Substitutions in an antibody Fv against a Paenibacillus DUF2577 protein

The antibody covers a patch of strands, loops and a short helix on a DUF2577 domain-containing protein from Paenibacillus. The patch offers two arginines, two prolines and exposed backbone. Nothing here is measured in a lab: the structures are modelled, and each effect is judged from the predicted interface.

Target sequence: MLDVIKKAGIGAVEAGQPVQVQFGQVVSLQPLAVRLDQRLTLPSGALVVPESLAARVLAVGDSLILLRMQGGQSYVVLDRMVTP

Starting Fv: VH: EVQLVESGPALVKPTQTLTLTCSFSGFSLSSSFTLISWIRQPPGKALEWLALILIGRSEDYITYSSSLKTRLTISKDTSKSQVVLTMTNMDPVDTATYYCARNPTEGDGLQEALDLWGRGTLVTVSS VL: QPVLTQPPSASGTPGQRVTISCSGSSSIIGDNYISWYQQVPGTAPKLLIYGDDERPSGVPDRFSGSKSATSASLAISGLQSEDEADYYCAAMDLSNGWYWVFGGGTKLTVL

This is the structural model for those sequences.
């Protein structure tokens, strides 16, 4: 009984698409587009680009760190990721 | 249900301009992107991509096949839920079935595939 | 202009496994997701595979996709007579101006 209630509660939260760190790659510059996986590519209208990143030169193939906004309606680009 | 239907003339004379309409329904323009491509297929031959339009929330993005770009114009009519393709200077070699097709959308993203196709409309250019 | 090359024809008998290849440069195949389309004569194309190897809902698991840097492959196991159709590979290239490239198509005959 308790385990079923816990699983149902987790399922309800996940369906709301909570804020989550995401990783993606730049696949287009004009317009900007970021590919997350096989099923999801974000066009520029889905991206919130901070002013500090907008001033930098991105390249196709760059890896980005993103935050998915609650509900999955837009994604904030945090920064470009470097391979350590 | 999301649907795409192509419409236009079945017969066109050489040198005339072809106008094709892709009518679509079953989704809201205010909450998602729409990415529509036009593809043609001459009888018994391969599929050939012609143009696409990404309909965004504020701005649209349009591209054309490099070999045909001087003859093609794609536009939208949001009040009618339509995408329109025009192709100038038609020639008998342009006889083909013309399709419109859509990339799937999910939330504010898209998939890099064409999962929804119209049934196609045959356009014959008289010799 | 990028090109995706497919054999013009392929054949098999019921129950066999058949593969259809799709060749191209690493910039078109390696760098982009490949999708596959089935076209029964007289009908519109239908999506079979997207994202190199994913099946949409309703596509049987006997259809599968795979990819290397310069080649993609569609495999059909347990071949059935209704699989007789034309098959196209395609890629959407976003980095060079957002366009589709289709392969030339492969006519599959079930003997």
């Amino acid at each position: 009984m308790l385990d079923v209630i816990k699983k149902a509660g987790i399922g309800a939260v996940e369906a709301g698409q909570p804020v989550q760190v995401q990783f993606g790659q730049v696949v287009s510059l004009q317009p900007l587009a970021v590919r997350l996986d096989q099923r999801l590519t974000l066009p520029s209208g889905a991206l919130v680009v901070p002013e500090s990143l907008a001033a930098r030169v991105l390249a196709v193939g760059d890896s980005l760190i993103l935050l998915r906004m609650q509900g999955g309606q837009s994604y904030v680009v945090l920064d470009r990721m470097v391979t350590p | 249900e999301v649907q795409l239907v192509e419409s236009g003339p079945a017969l066109v004379k050489p040198t005339q301009t072809l106008t094709l309409t892709c009518s679509f329904s079953g989704f809201s323009l205010s909450s998602s992107f729409t990415l529509i491509s036009w593809i043609r297929q001459p009888p018994g031959k391969a599929l050939e991509w012609l143009a696409l339009i990404l309909i965004g929330r504020s701005e649209d993005y349009i591209t054309y096949s490099s070999s045909l770009k001087t003859r093609l114009t794609i536009s939208k009519d949001t009040s009618k839920s339509q995408v329109v393709l025009t192709m100038t200077n038609m020639d008998p070699v342009d006889t083909a079935t013309y399709y419109c097709a859509r990339n799937p959308t999910e939330g504010d993203g898209l998939q890099e595939a064409l999962d929804l196709w119209g049934r196609g409309t045959l356009v014959t250019v008289s010799s | 202009q990028p090109v995706l090359t497919q054999p013009p024809s392929a054949s098999g008998t019921p129950g066999q496994r058949v593969t259809i290849s799709c060749s191209g440069s690493s910039s078109i195949i390696g760098d982009n997701y490949i999708s596959w389309y089935q076209q029964v004569p007289g009908t519109a194309p239908k999506l079979l595979i997207y994202g190199d190897d994913e099946r949409p809902s309703g596509v049987p698991d006997r259809f599968s996709g795979s990819k290397s840097a310069t080649s993609a492959s569609l495999a059909i196991s347990g071949l059935q007579s209704e699989d007789e159709a034309d098959y196209y590979c395609a890629a959407m290239d976003l980095s060079n101006g957002w366009y589709w490239v289709f392969g030339g198509g492969t006519k599959l005959t079930v003997l």

Numbering runs sequentially along each chain. Each mutant is built on and compared with the reference, the leading design at that point.

Heavy-chain Leu110→Lys + light-chain Tyr33→Arg is expected to be a much weaker binder. In the reference, Leu110 makes a backbone hydrogen bond with target Thr41, and Tyr33 lies against target Arg35, Asp37 and Gln38. The mutant cannot be placed reliably, but adding positive charges near the target's arginines is a plausible problem.

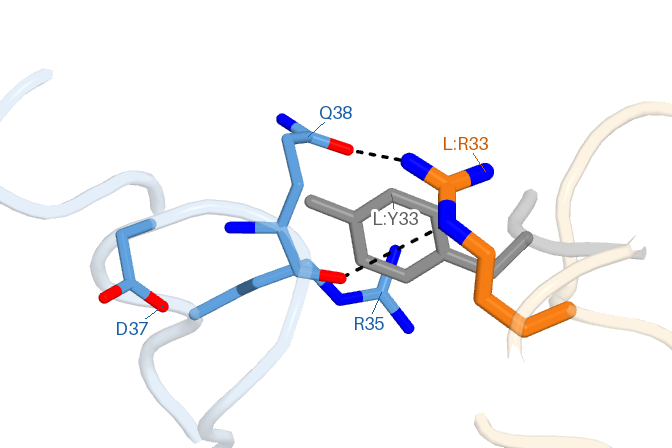
Light-chain Tyr33→Arg near target Arg35, Asp37 and Gln38, with the old side chain gray, the new one orange and target residues blue. In every panel, a dashed line is a polar contact in that particular model; only those that persist from model to model count as bonds in the text.

With light-chain Tyr33→Phe + Tyr50→Arg + Leu94→Met, predicted binding is sharply reduced. Phe33 lacks the hydroxyl of a tyrosine that bonds to the backbone of target Gln38, Arg50 replaces a framework ring resting on target Arg39, and Met94 alters a contact with target Val27. No dependable complex emerges to show which matters.

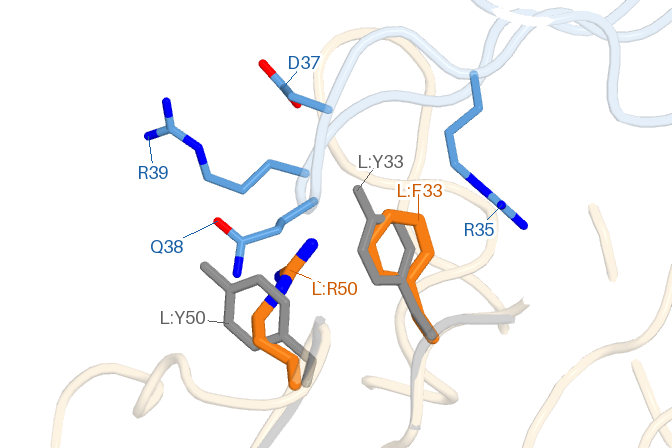
Light-chain Tyr33→Phe + Tyr50→Arg, overlaid on the reference pose, with target Arg35, Asp37, Gln38 and Arg39.

Heavy-chain Gly56→Gln + Leu110→Phe is expected to help. Where glycine had no lasting contact, Gln56 hydrogen-bonds to Ser44 and the Gly45 backbone in the target's helix. Phe110, in CDR-H3, keeps the backbone bond and lays its ring against target Thr41 and Pro43. Either gain may offset the contacts that heavy-chain Phe33 and Tyr61 shed. This mutant becomes the reference.

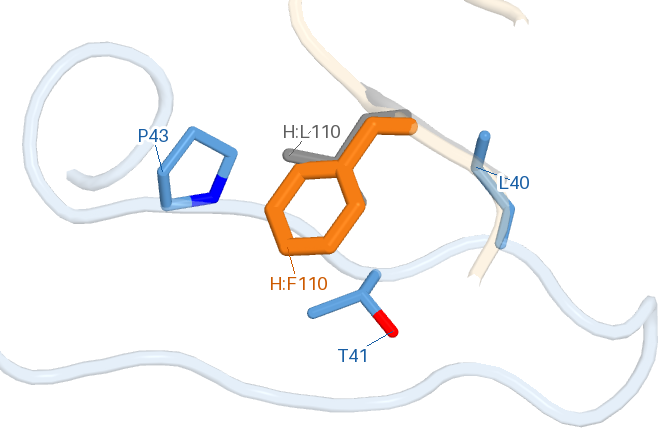
Heavy-chain Leu110→Phe with target Leu40, Thr41 and Pro43.

Heavy-chain Tyr61→His + Gly109→Arg + Phe110→Asn is expected to hurt badly. His61 still meets target Pro31, but Asn110 gives up target Pro43. Arg109 reaches target Leu40 and Tyr75, at the probable cost of bringing its charge close to target Arg68.

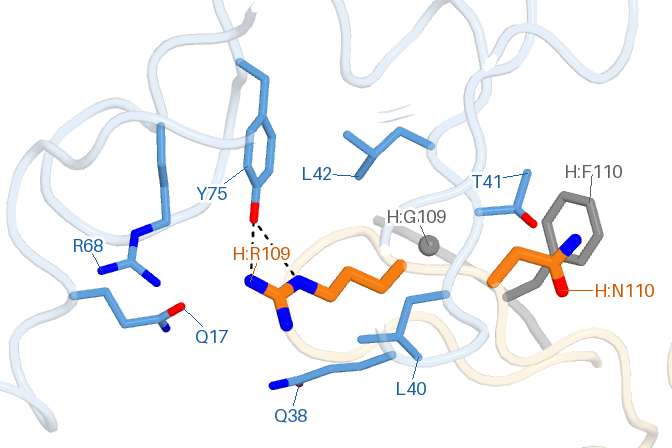
Heavy-chain Gly109→Arg + Phe110→Asn with target Leu40, Thr41, Arg68 and Tyr75.

Predicted binding also falls steeply for heavy-chain Gly109→Gln + light-chain Leu94→Gln. Gly109 skims target Leu40 through Pro43, perhaps leaving little room for a side chain, while Gln94 puts a polar group where leucine met target Val27. The mutant's placement is too uncertain to check either idea.

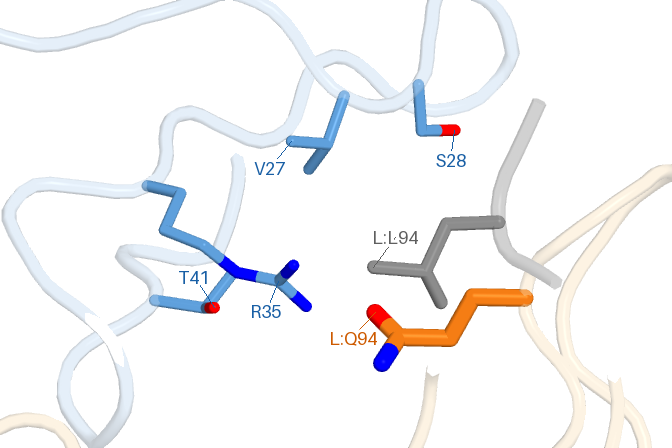
Light-chain Leu94→Gln with target Val27, Ser28, Arg35 and Thr41.

Heavy-chain Gly109→Phe + light-chain Leu94→Thr gives a much weaker predicted binder. Phe109 does find target Leu40 and Leu42. However, Thr94 trades leucine's hydrophobic contact with target Val27 and backbone bond to Ser28 for a bond to the Val27 backbone, and light-chain Ser95 lets go of target Val27 and Val60. A loosened CDR-L3 may outweigh the new packing.

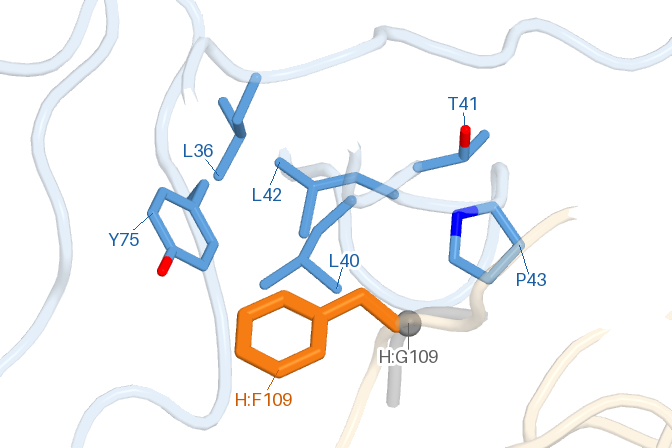
Heavy-chain Gly109→Phe with target Leu40, Leu42 and Pro43.

For heavy-chain Leu54→Phe + light-chain Leu94→Val, predicted binding is reduced, though less severely. Phe54 sits more fully on target Pro43, but nearby heavy-chain Gln56 loses both bonds to the helix, possibly displaced by the ring. Val94 still touches target Val27, without the bond to Ser28.

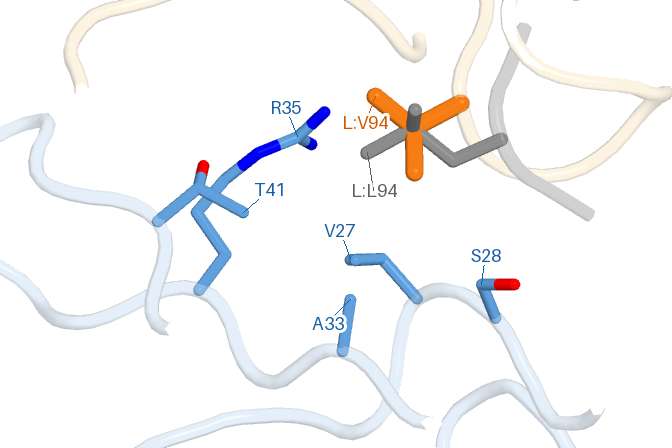
Light-chain Leu94→Val with target Val27, Ser28 and Ala33.

Heavy-chain Gly109→Lys + light-chain Asn32→Asp + Ser95→Phe is expected to hurt greatly. Asn32 only grazes target Arg35, whereas Ser95 pairs backbones with target Val27 and touches Val60. Bulk at 95 or 109 could be responsible, but the model yields no trustworthy arrangement to inspect.

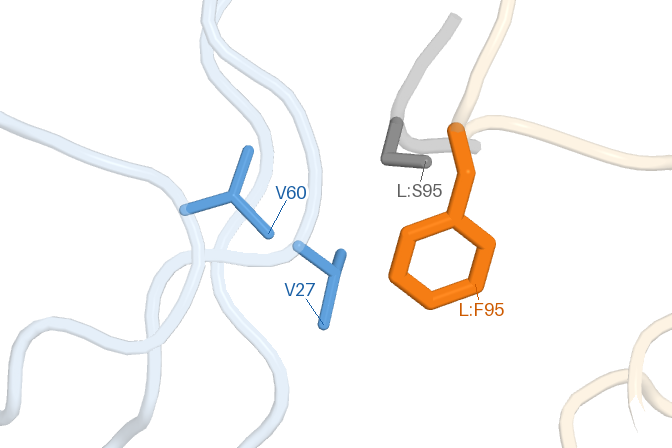
Light-chain Ser95→Phe with target Val27 and Val60.

A far weaker binder is predicted from heavy-chain Ser58→Thr + light-chain Asp31→Glu + Ser95→Asp. Thr58 stays peripheral, Glu31 loses the backbone bond to target Arg35, and Asp95 leaves target Val27 and Val60, which are unlikely to welcome a charge. The antibody shifts, and heavy-chain Glu112 loses its salt bridge to target Arg35 and its bond to Thr41.

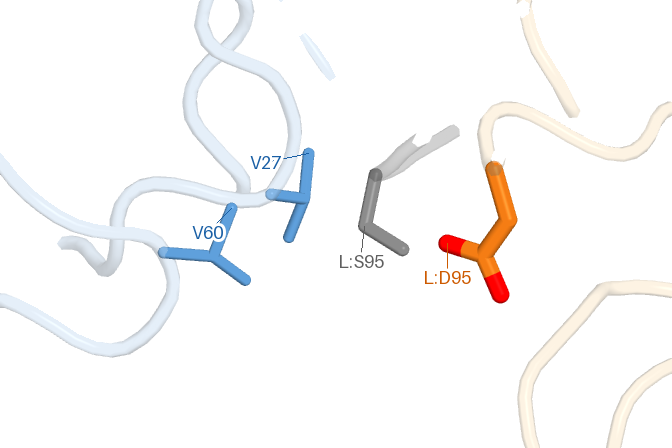
Light-chain Ser95→Asp with target Val27 and Val60.

With heavy-chain Phe110→Asn + light-chain Tyr33→Trp + Gly51→Ser, predicted binding is heavily reduced. Trp33 covers more of the target than tyrosine, which in this reference touches Arg35 and Arg39. But Asn110 leaves target Thr41 and Pro43, and Ser51 loses glycine's backbone bond to target Arg39. Broader coverage apparently cannot make up for these losses.

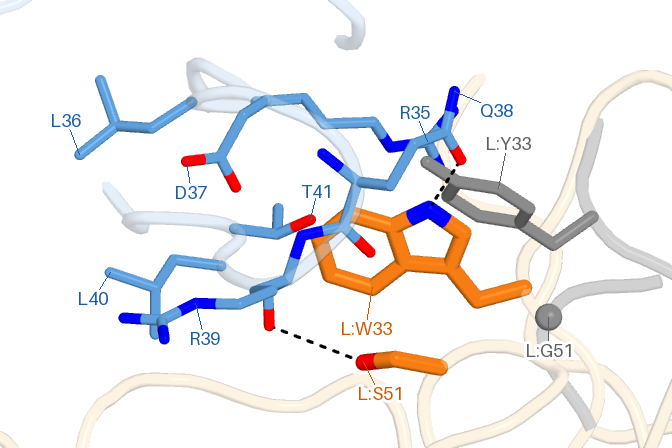
Light-chain Tyr33→Trp + Gly51→Ser with target Arg35, Asp37, Gln38 and Arg39.

Heavy-chain Phe110→Ser + light-chain Tyr33→Arg is expected to hurt substantially. Ser110 preserves the backbone bond to target Thr41 but none of the ring's packing, and Arg33 sits close to the like charge of target Arg35. Both are credible causes.

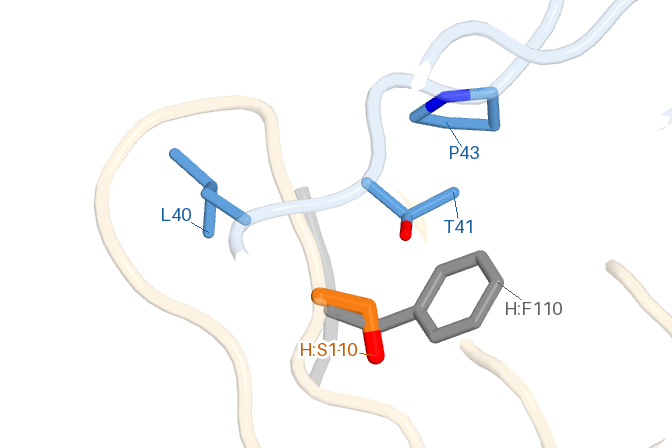
Heavy-chain Phe110→Ser with target Leu40, Thr41 and Pro43.

Predicted binding is essentially unchanged by heavy-chain Tyr61→Arg + light-chain Tyr33→Leu. Arg61 takes over the contact with target Pro31, and Leu33 keeps target Arg35 while dropping Arg39. Heavy-chain Gln56 loses its bonds to the helix, so neither those nor the two rings appear essential. The reference stays.

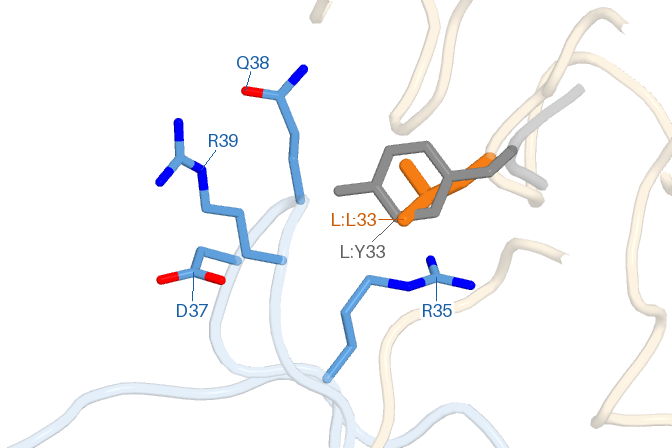
Light-chain Tyr33→Leu with target Arg35, Asp37, Gln38 and Arg39.

Light-chain Gly30→Arg + Tyr33→Asp is expected to be a stronger binder. Asp33 replaces ring packing with a salt bridge to target Arg39, and light-chain Asp52 gains one to the same arginine. Charge pairing is the likely explanation, although Arg30, which like glycine makes no lasting contact, could act indirectly. Both substitutions enter the reference.

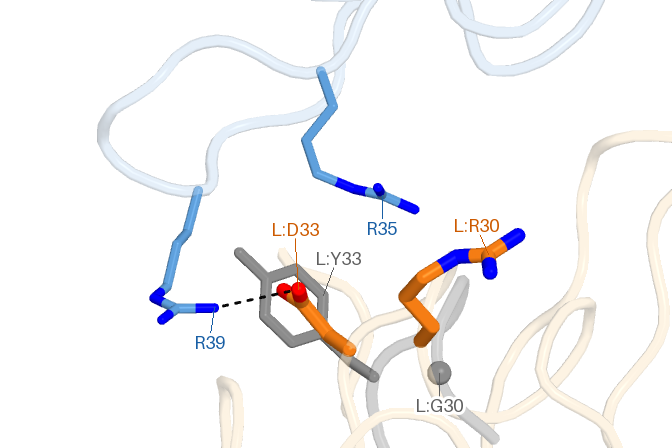
Light-chain Tyr33→Asp + Gly30→Arg with target Arg35 and Arg39.

Heavy-chain Leu54→Val + Phe110→Ile lowers predicted binding considerably. Val54 withdraws from target Pro43, and Ile110 keeps Pro43 and the backbone bond but no longer covers target Thr41. Both salt bridges to target Arg39 vanish too, suggesting that the fit here affects how the light chain sits.

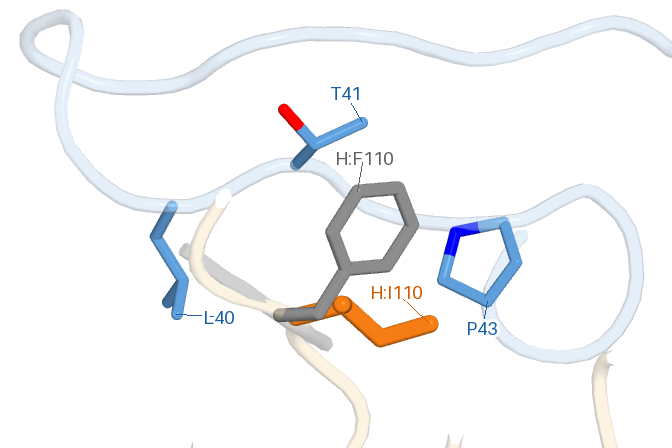
Heavy-chain Phe110→Ile with target Leu40, Thr41 and Pro43.

For heavy-chain Phe110→Val + light-chain Asp31→Tyr + Asp33→Glu, much weaker binding is predicted. Tyr31 retains the backbone bond to target Arg35, and Glu33 the salt bridge to target Arg39. The likelier trouble is that Val110 misses target Pro43, while light-chain Ser95 and Trp98 lose their bonds to target Val27 and Ser28.

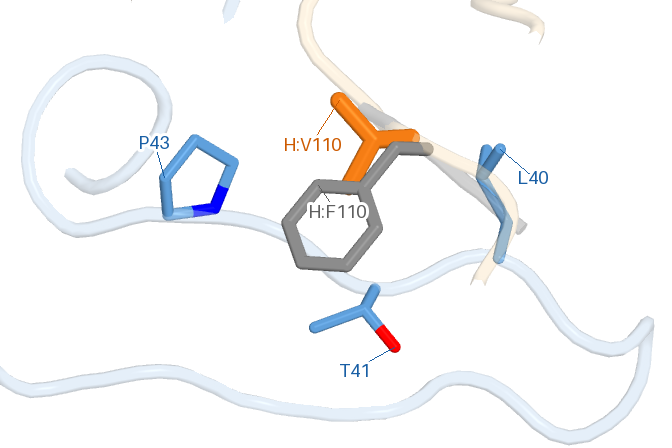
Heavy-chain Phe110→Val with target Leu40, Thr41 and Pro43.

Heavy-chain Phe33→Tyr + Tyr61→Arg is expected to hurt a great deal. Tyr33 loses phenylalanine's contact with target Pro43. Arg61 stays on target Pro31, though light-chain Trp98 slips off it. Arg61 was tolerated earlier, which hints at Tyr33, but the background differs and the contacts do not explain so large a drop.

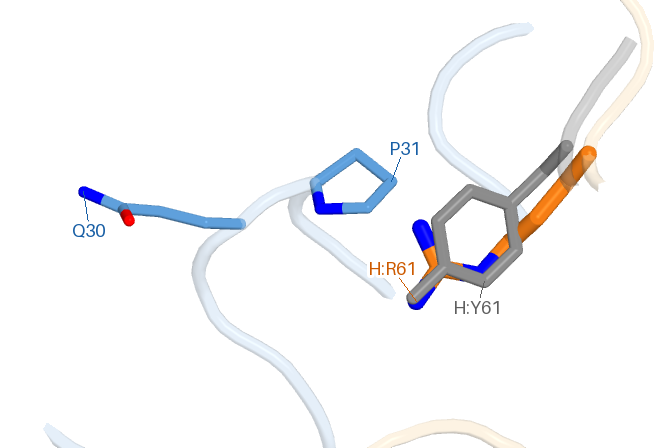
Heavy-chain Tyr61→Arg with target Gln30 and Pro31.

With heavy-chain Phe33→Val + Asp108→Asn + Ala113→Tyr, predicted binding is improved. Asn108 keeps aspartate's contact with target Ala46 and adds hydrogen bonds to the backbone and side chain of target Gln73, plausibly because an amide can donate as well as accept. Val33 only brushes target Pro43, and position 113 stays off the target. No substitution is isolated, and all three are kept.

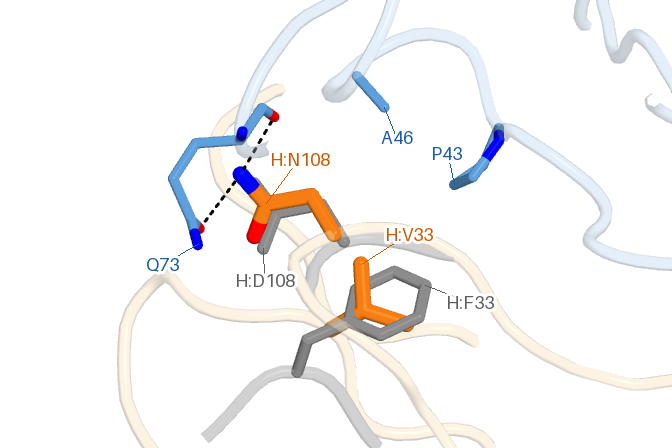
Heavy-chain Asp108→Asn + Phe33→Val with target Pro43, Ala46 and Gln73.

That mutant is the best overall, with a confidently modelled interface and far stronger predicted binding than the start. It carries heavy-chain Phe33→Val + Gly56→Gln + Asp108→Asn + Leu110→Phe + Ala113→Tyr and light-chain Gly30→Arg + Tyr33→Asp.

Final Fv: VH: EVQLVESGPALVKPTQTLTLTCSFSGFSLSSSVTLISWIRQPPGKALEWLALILIQRSEDYITYSSSLKTRLTISKDTSKSQVVLTMTNMDPVDTATYYCARNPTEGNGFQEYLDLWGRGTLVTVSS VL: QPVLTQPPSASGTPGQRVTISCSGSSSIIRDNDISWYQQVPGTAPKLLIYGDDERPSGVPDRFSGSKSATSASLAISGLQSEDEADYYCAAMDLSNGWYWVFGGGTKLTVL

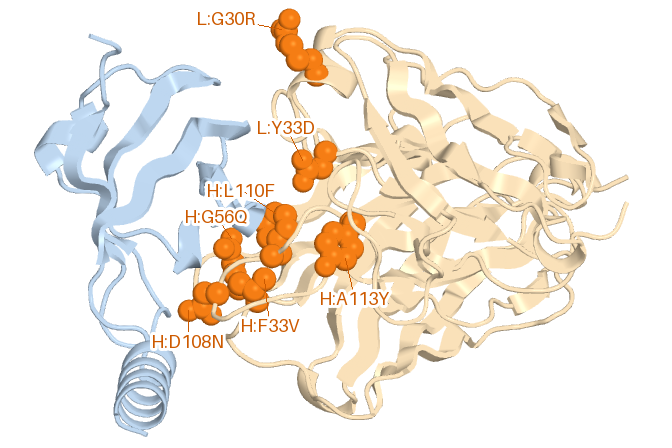
The whole final complex, with the target pale blue, the binder pale orange and side chains that differ from the start as orange spheres.

For this target, the predictions favor an aromatic ring at heavy-chain 110, spanning target Thr41 and Pro43 over a backbone hydrogen bond, with glycine beside it at 109. They favor acids facing the target's arginines: heavy-chain Glu112 at Arg35, and light-chain Asp33 and Asp52 at Arg39. Amides at heavy-chain 56 and 108 suit the target's helix and Gln73, respectively. Light-chain Leu94, Ser95 and Trp98 hold the target's Val27–Ser28 strand through hydrophobic contact and hydrogen bonds, and are best left alone.

The predictions disfavor positive charge next to the target's arginines, smaller or polar replacements for heavy-chain Phe110, any tested side chain at heavy-chain 109, and bulk or charge at light-chain 95. Because every mutant combines substitutions, these preferences are inferred from recurring patterns.